User: The target is a dihydroneopterin aldolase/epimerase domain-containing protein from Helicobacter.

Target sequence: MKTKQGVHIHNLVFEAILGILEFERLKPQKISVNLDLFYTQLPNKVYLDYMEIQELIQKMMQENQYLLIEDALKDLSHALKTRYKEITELYLKISKLEISPNSQVGASVKIRYESNL

Starting nanobody, numbered sequentially: QVQLQESGGGLVQPGGSLRLSCAASGLTSPLQVIGWFRQAPGKEREFVAMILWGFDITDYADSVKGRFTISRDNGKNTVYLQMDSLKPEDTAVYYCAAAKRPLTSAYRPEAYNSWGQGTQVTVSS

Predicted starting complex, target first:
């Protein structure tokens, strides 16, 4: 029996270089990452490792110094799907927490993967 | 700075196997990508396989899926390309290369800033 399982990482907060503005290139800012993903769990397969997923996200955000949030969303979602081919759907949101005094701003992606084979 | 040395090329008959090795030094991050590329005479370098070092993320060109396997040695800074069911079309100089970002660009040779010298693979009767 195969099941549909979810991995949820919410309010993952850390500092990273993110954005195109000159001050953003020079100093890390506080960001948050929210991930919801779903995958098909096969009877003889292990569950997805949410600690590995969290570590991958944080390392990529902190080391790659993305210019656009959308570039980060594309790279992270690609890395996750490449690592875990079982993923059928994901939602990923990245927010800048300090860029505006009265708001948090960000971007998100929602992807549904189709099986071609 | 990452330095790379390929080995294991040679002449093999169609249907045969070879294992290429890429000895890497200077890897400093689990986000470094080691890629294999190949260049046949008169063609541009093309992507074969890649591995994200610290997270065991691998991917392959469609033309080699199911025949080639990229792996790494945990105790050595070495990446392997196991090539099975070789075809004459696989004849090329094979290069390993290293890059640090982004993973979505790791399929293009322009993203790689360190390259090995190449090793010849020839598949012929």
């Amino acid at each position: 029996m195969k099941t549909k399982q979810g991995v949820h990482i919410h309010n993952l907060v850390f500092e990273a270089i993110l954005g195109i503005l000159e001050f953003e290139r020079l100093k890390p800012q506080k960001i948050s990452v929210n991930l919801d993903l779903f995958y098909t769990q096969l009877p003889n397969k292990v569950y997805l490792d949410y600690m590995e997923i969290q570590e991958l996200i944080q390392k990529m955000m902190q080391e790659n110094q993305y210019l656009l949030i959308e570039d980060a969303l594309k790279d992270l979602s690609h890395a996750l799907k490449t690592r875990y081919k079982e993923i059928t759907e994901l939602y990923l949101k990245i927010s800048k927490l300090e860029i505006s005094p009265n708001s948090q701003v960000g971007a998100s992606v929602k992807i549904r993967y189709e099986s071609n084979l | 700075q990452v330095q790379l040395q390929e080995s294991g090329g040679g002449l093999v008959q169609p249907g045969g196997s070879l294992r290429l090795s890429c000895a890497a030094s200077g890897l400093t991050s689990p986000l470094q990508v080691i890629g294999w590329f190949r260049q046949a005479p008169g063609k541009e370098r093309e992507f074969v396989a890649m591995i994200l070092w610290g997270f065991d993320i691998t991917d392959y060109a469609d033309s080699v899926k199911g025949r080639f396997t990229i792996s790494r040695d945990n105790g050595k800074n070495t990446v392997y390309l196991q090539m099975d069911s070789l075809k004459p079309e696989d004849t090329a100089v094979y290069y390993c290369a290293a890059a640090k970002r982004p993973l979505t660009s790791a399929y293009r040779p322009e993203a790689y800033n360190s390259w090995g010298q190449g090793t010849q693979v020839t598949v012929s009767s």

Expert: Every structure and binding outcome here is computed rather than measured.

User: Should Leu31Gln with Leu103Val be considered a gain-of-binding variant?

Expert: No, it loses much of its predicted binding. In the parent sequence, CDR1's Leu31 rests against target Lys59, Met60 and Glu63, while CDR3's Leu103 contacts target His78 and Ala79 and hydrogen-bonds through its backbone to Asp75. The variant has no reliable placement. Polar glutamine or shorter valine could each weaken that packing.

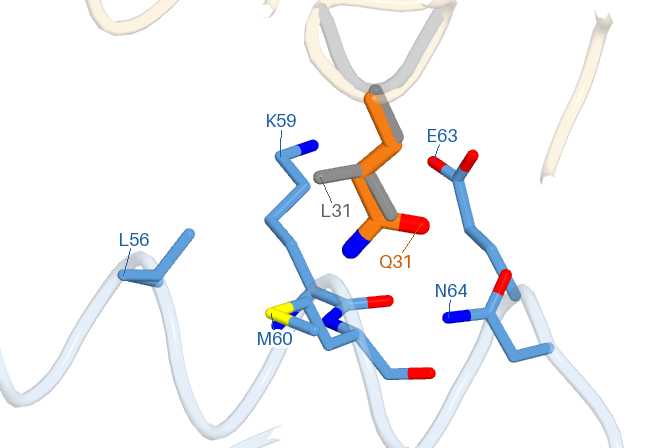
Leu31Gln overlaid on the parent pose near target Lys59, Met60 and Glu63, with the old side chain gray, the new orange and target residues blue. These views use one predicted model apiece and draw its polar contacts as dashes; the text counts only contacts that most of the models share.

User: Tell me whether combining Leu31Asn, Ile57Pro, Leu103Ile and Thr104Gly affects binding.

Expert: It seems to: predicted binding weakens sharply. CDR2's Ile57 normally lies against target Leu56, Ala79, Thr82 and Arg83, and Thr104 against target Lys74, Asp75 and His78. Proline restricts the backbone and glycine removes a side chain, but with four changes and no dependable pose, none can be singled out.

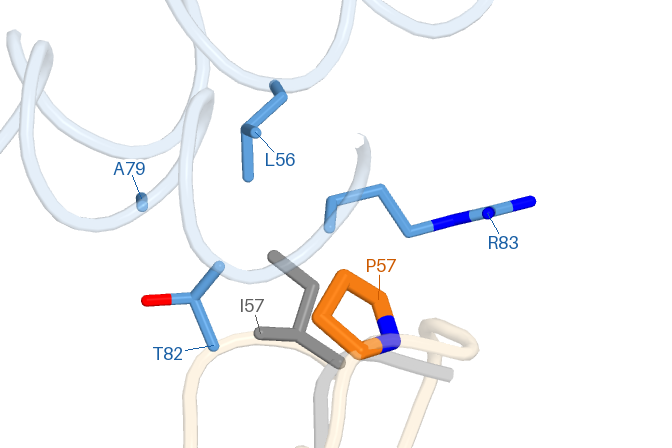
Ile57Pro overlaid on the parent pose beside target Leu56, Ala79, Thr82 and Arg83.

User: Is binding impaired by Leu52Val with Tyr107His?

Expert: Yes, severely, in the prediction. Binder Leu52 only grazes target Leu56, whereas CDR3's Tyr107 both presses against and hydrogen-bonds to target His78. No convincing complex emerges. Histidine's shorter reach is a plausible cause, though valine may contribute.

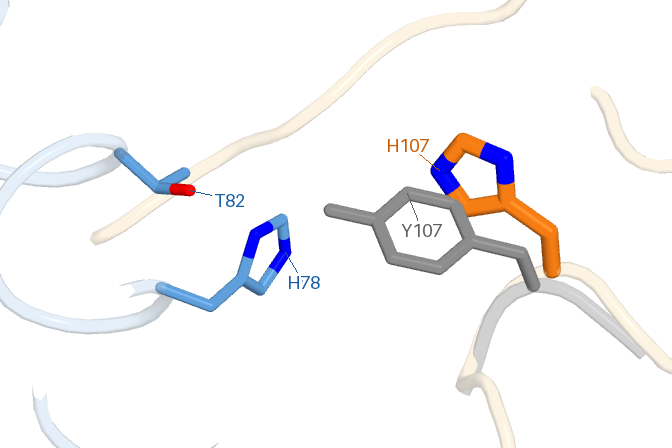
Tyr107His overlaid on the parent pose near target His78 and Thr82.

User: Does Phe55Tyr with Pro102His count as a gain-of-binding design?

Expert: No, the predicted loss is large. CDR2's Phe55 sits against target Glu55, Leu56 and Lys59, and Pro102 brushes target Asp75. The variant's position is uncertain. The added hydroxyl might fit poorly, or losing proline might loosen CDR3.

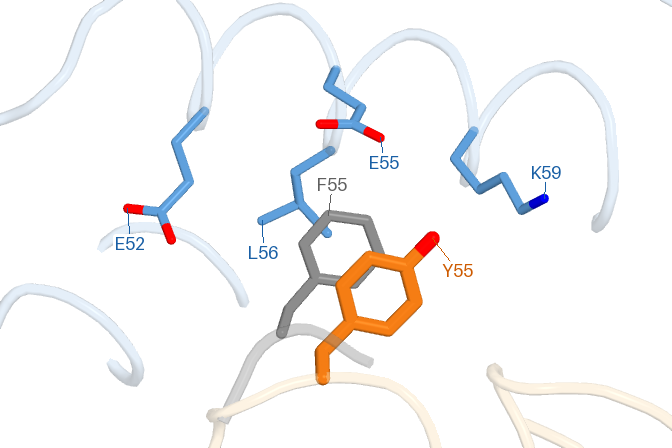
Phe55Tyr with target Glu52, Glu55, Leu56 and Lys59.

User: Tell me whether Thr58Ile with Arg101Leu affects how the binder binds.

Expert: It seems to: predicted binding improves, and this becomes the parent sequence. Both positions remain peripheral, 58 skimming target Thr82 and Lys85, and 101 skimming target Asn64. Elsewhere, binder Lys100 gains a salt bridge to target Glu63, while Leu103 slips off target His78. The benefit may be indirect, and neither change can claim it alone.

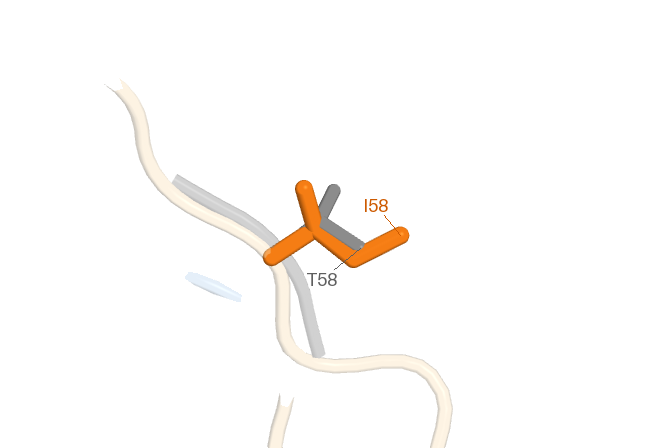
Thr58Ile, with no target residue close enough to draw.

User: Is binding impaired by Gln32Tyr with Leu103Ile?

Expert: Yes, it is predicted to be badly impaired. CDR1's Gln32 has no lasting target contact, while Leu103 holds target Asp75 and Ala79. The variant finds no settled pose. A bulky tyrosine might disturb the loops, or isoleucine's branching might alter their fit.

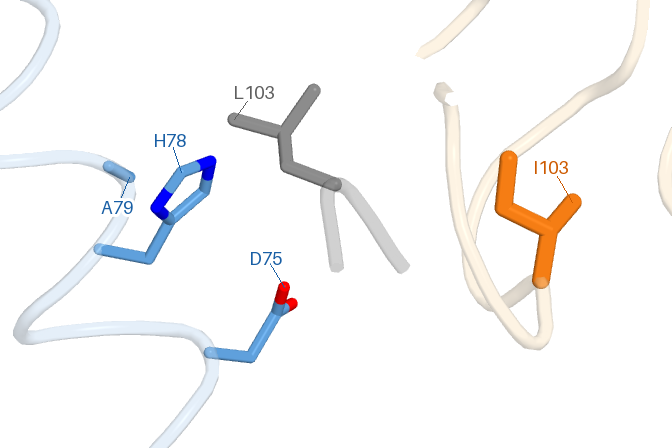
Leu103Ile overlaid on the parent pose near target Asp75, His78 and Ala79.

User: Should Leu101Glu be considered a gain-of-binding variant?

Expert: No, it loses predicted binding. Position 101 gives up its faint contact with target Asn64, although Leu103 regains target His78. A negative charge may be unwelcome near target Glu63.

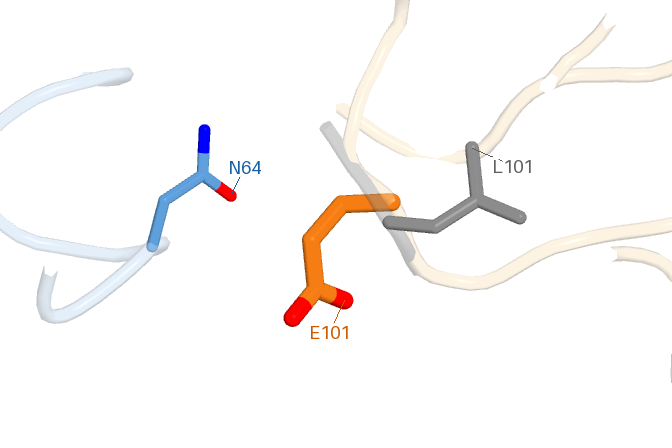
Leu101Glu beside target Asn64.

User: Tell me whether Leu52Met affects binding.

Expert: It seems to: modelled binding improves, so Met52 joins the parent sequence. Like leucine, it only grazes target Leu56. Binder Leu103 recovers its contact with target His78, while binder Asp56 eases away from target Arg83. Flexible methionine may help the loops settle, but the contacts don't clearly explain the gain.

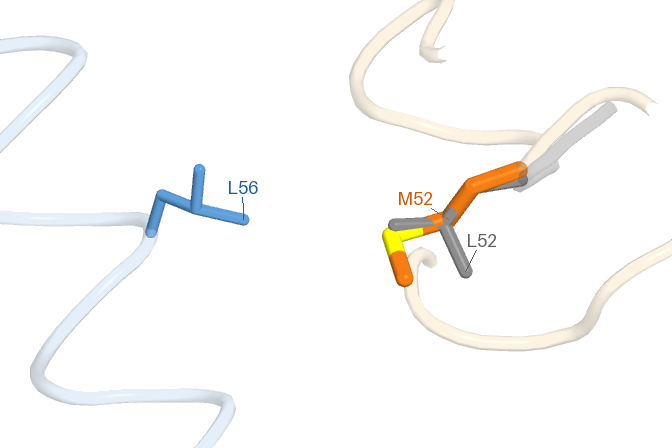
Leu52Met beside target Leu56.

User: Is binding impaired by Tyr107Arg?

Expert: Yes, predicted binding falls steeply. Arginine keeps neither tyrosine's packing nor its hydrogen bond with target His78. Binder Asp59 also leaves target Thr82, Leu103 leaves His78, and Thr104 loses its backbone hydrogen bond to Asp75. A new bond from binder Lys100 to target Glu63's backbone doesn't compensate. Tyrosine's ring probably braces this whole patch.

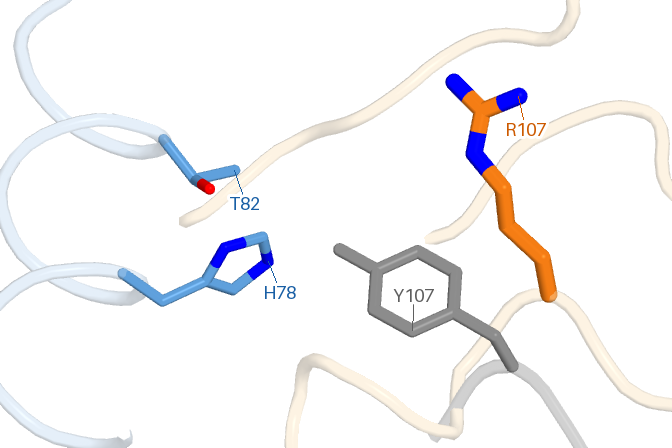
Tyr107Arg near target His78 and Thr82.

User: With Met52 in place, is Gln32Tyr with Leu103Ile a gain-of-binding variant?

Expert: No, the computed loss is again large. Gln32 still makes no steady contact in the parent sequence, and Leu103 now touches target His78 as well as Asp75 and Ala79. The variant cannot be placed reliably, so the two changes remain entangled.

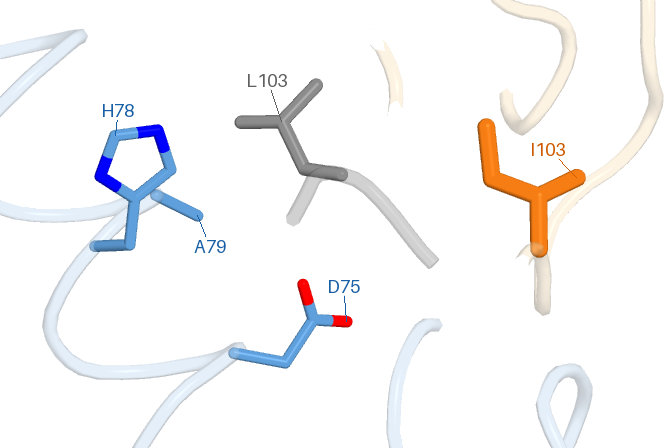
Leu103Ile overlaid on the updated parent pose beside target Asp75, His78 and Ala79.

User: Tell me whether Phe55Leu, Lys100Ser, Leu103Asp and Thr104Leu together affect binding.

Expert: They seem to: predicted binding weakens greatly, with no credible pose. Leucine removes Phe55's ring from beside target Leu56, serine cannot keep Lys100's salt bridge to target Glu63, and aspartate puts negative charge near target Asp75. Thr104, which also meets Asp75, becomes bulkier. Any of these could matter.

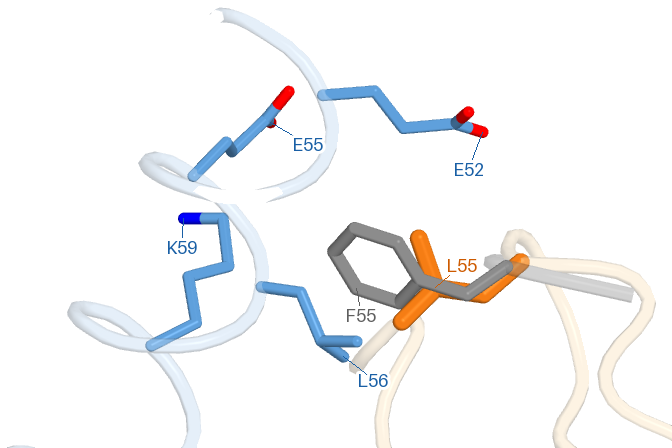
Phe55Leu overlaid on the parent pose near target Glu55, Leu56 and Lys59.

User: Is binding impaired by Asp56Gly, Ala99Ser, Leu101Arg and Leu103Ile together?

Expert: Not at all; it's predicted to be enhanced, and all four enter the parent sequence. Ile103 keeps the backbone bond to target Asp75 and the packing on Ala79, but not His78. Binder Thr104 gains another hydrogen bond to Asp75, while Lys100 loses its salt bridge. Gly56, like the aspartate, only brushes target Arg83. Position 99 stays out of contact, and 101 leaves target Asn64.

The extra bond may help, but no single change earns the credit. Since Ile103 is tolerated here, Gln32Tyr becomes the likelier culprit in the earlier pairings.

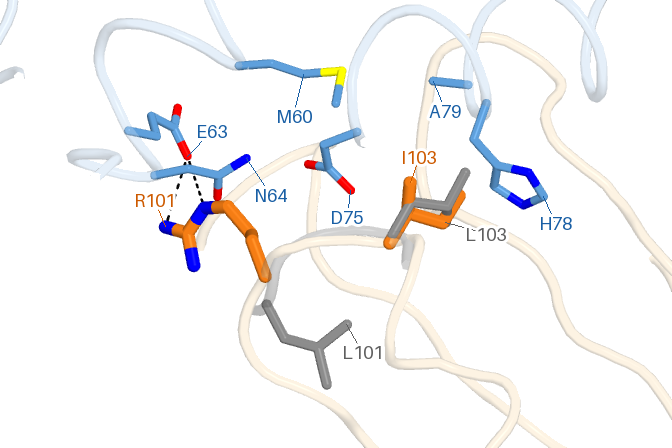
Leu103Ile and Leu101Arg with target Glu63, Asn64, Asp75, His78 and Ala79.

User: Should Leu31Asp with Ile103Val be considered a gain-of-binding variant?

Expert: No, it loses heavily in the prediction and has no dependable placement. Aspartate brings charge to Leu31's spot against target Met60, where Glu63 could repel it. Valine also offers less surface to target Ala79.

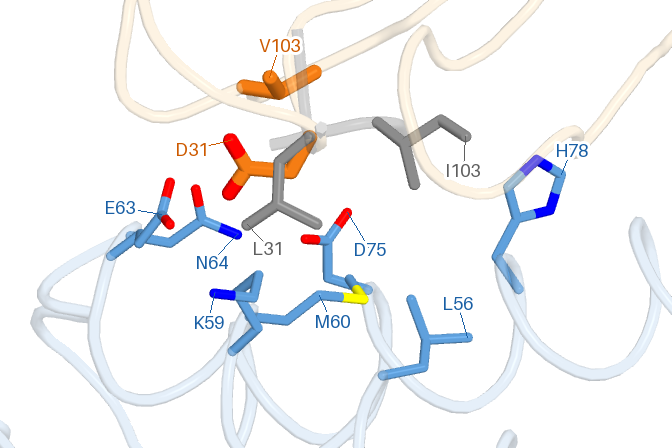
Leu31Asp and Ile103Val overlaid on the parent pose near target Met60, Glu63, Asp75 and His78.

User: Tell me whether Leu31Lys with Arg101Pro affects binding.

Expert: It seems to: expected binding drops sharply, and the pose is unresolved. Arg101 has no steady contact to lose, though proline could distort CDR3. Every polar replacement for Leu31, of either charge or none, accompanies a large loss. That suggests the spot beside target Met60 prefers a hydrophobic side chain, although none is tested alone.

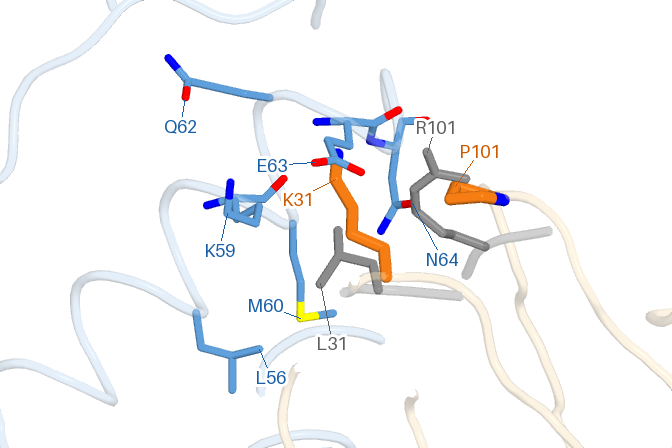
Leu31Lys and Arg101Pro overlaid on the parent pose near target Lys59, Met60, Glu63 and Asn64.

User: Is binding impaired by Ile58Leu?

Expert: No, predicted binding is preserved at about the same level, and the parent sequence keeps Ile58. Leucine still skims target Thr82 but no longer Lys85. This edge position apparently accepts either shape.

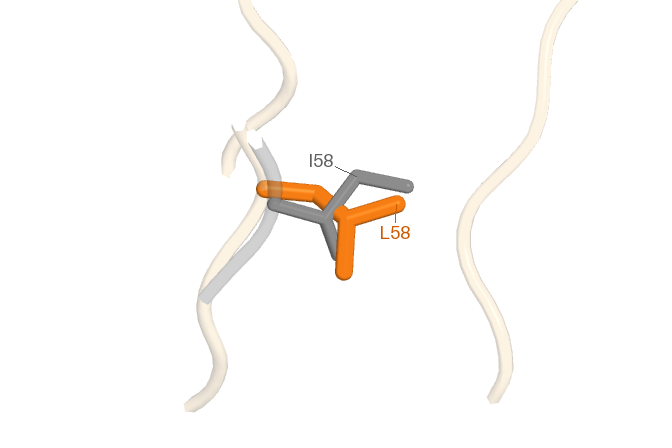
Ile58Leu, with no target residue near enough to show.

User: Is Phe55Tyr with Arg101Tyr a gain-of-binding design?

Expert: No, it loses predicted binding. Tyr55 retains phenylalanine's contacts with target Glu55 and Leu56 and its backbone bond to Arg83, but loses Lys59. Previously contact-free position 101 now hydrogen-bonds to target Glu63 and lies against it and Asn64. Both Tyr55 designs fare worse, hinting that the hydroxyl is unhelpful, though neither isolates it.

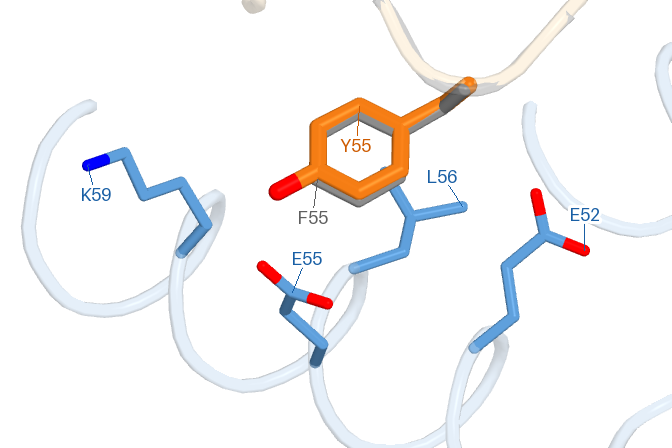
Phe55Tyr near target Glu52, Glu55, Leu56 and Lys59.

User: Which design is best overall, and what does this target want?

Expert: The best carries Leu52Met, Asp56Gly, Thr58Ile, Ala99Ser and Leu103Ile, with position 101 back to arginine. It is predicted to bind far better than the start, with a well-defined interface.

Final sequence: QVQLQESGGGLVQPGGSLRLSCAASGLTSPLQVIGWFRQAPGKEREFVAMIMWGFGIIDYADSVKGRFTISRDNGKNTVYLQMDSLKPEDTAVYYCAASKRPITSAYRPEAYNSWGQGTQVTVSS

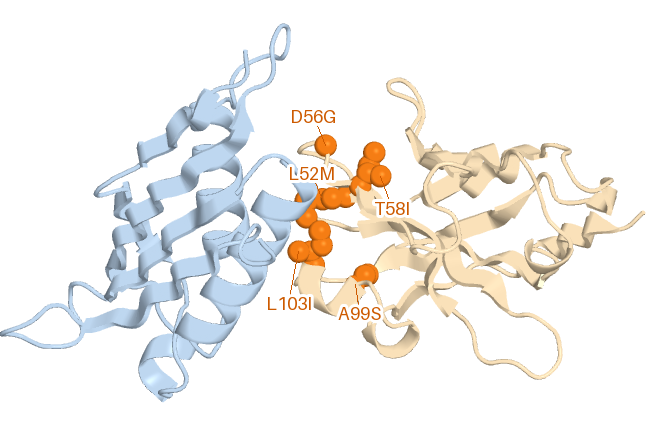
The final complex, with the target pale blue, the binder pale orange and side chains that differ from the start as orange spheres.

The predictions favor hydrophobic side chains against the target's helices: Leu31 at target Met60, Phe55 at target Leu56 and Lys59, Ile57 at target Leu56 and Ala79, and isoleucine or leucine at 103 against target Ala79. They also favor small, polar Thr104 bonding to target Asp75 and, most clearly, Tyr107's ring and hydrogen bond at target His78. Binder Ser29, Pro30, Asp59 and Pro102 complete the interface at target Glu63, Lys59, Thr82 and Tyr66, respectively.

Improvements come mostly from changes around this core, with Met52 the only one shown to help alone. The predictions argue against Arg107 and Glu101 and, less certainly because other changes accompany them, against polar residues at 31, tyrosine at 32 or 55, and valine or aspartate at 103.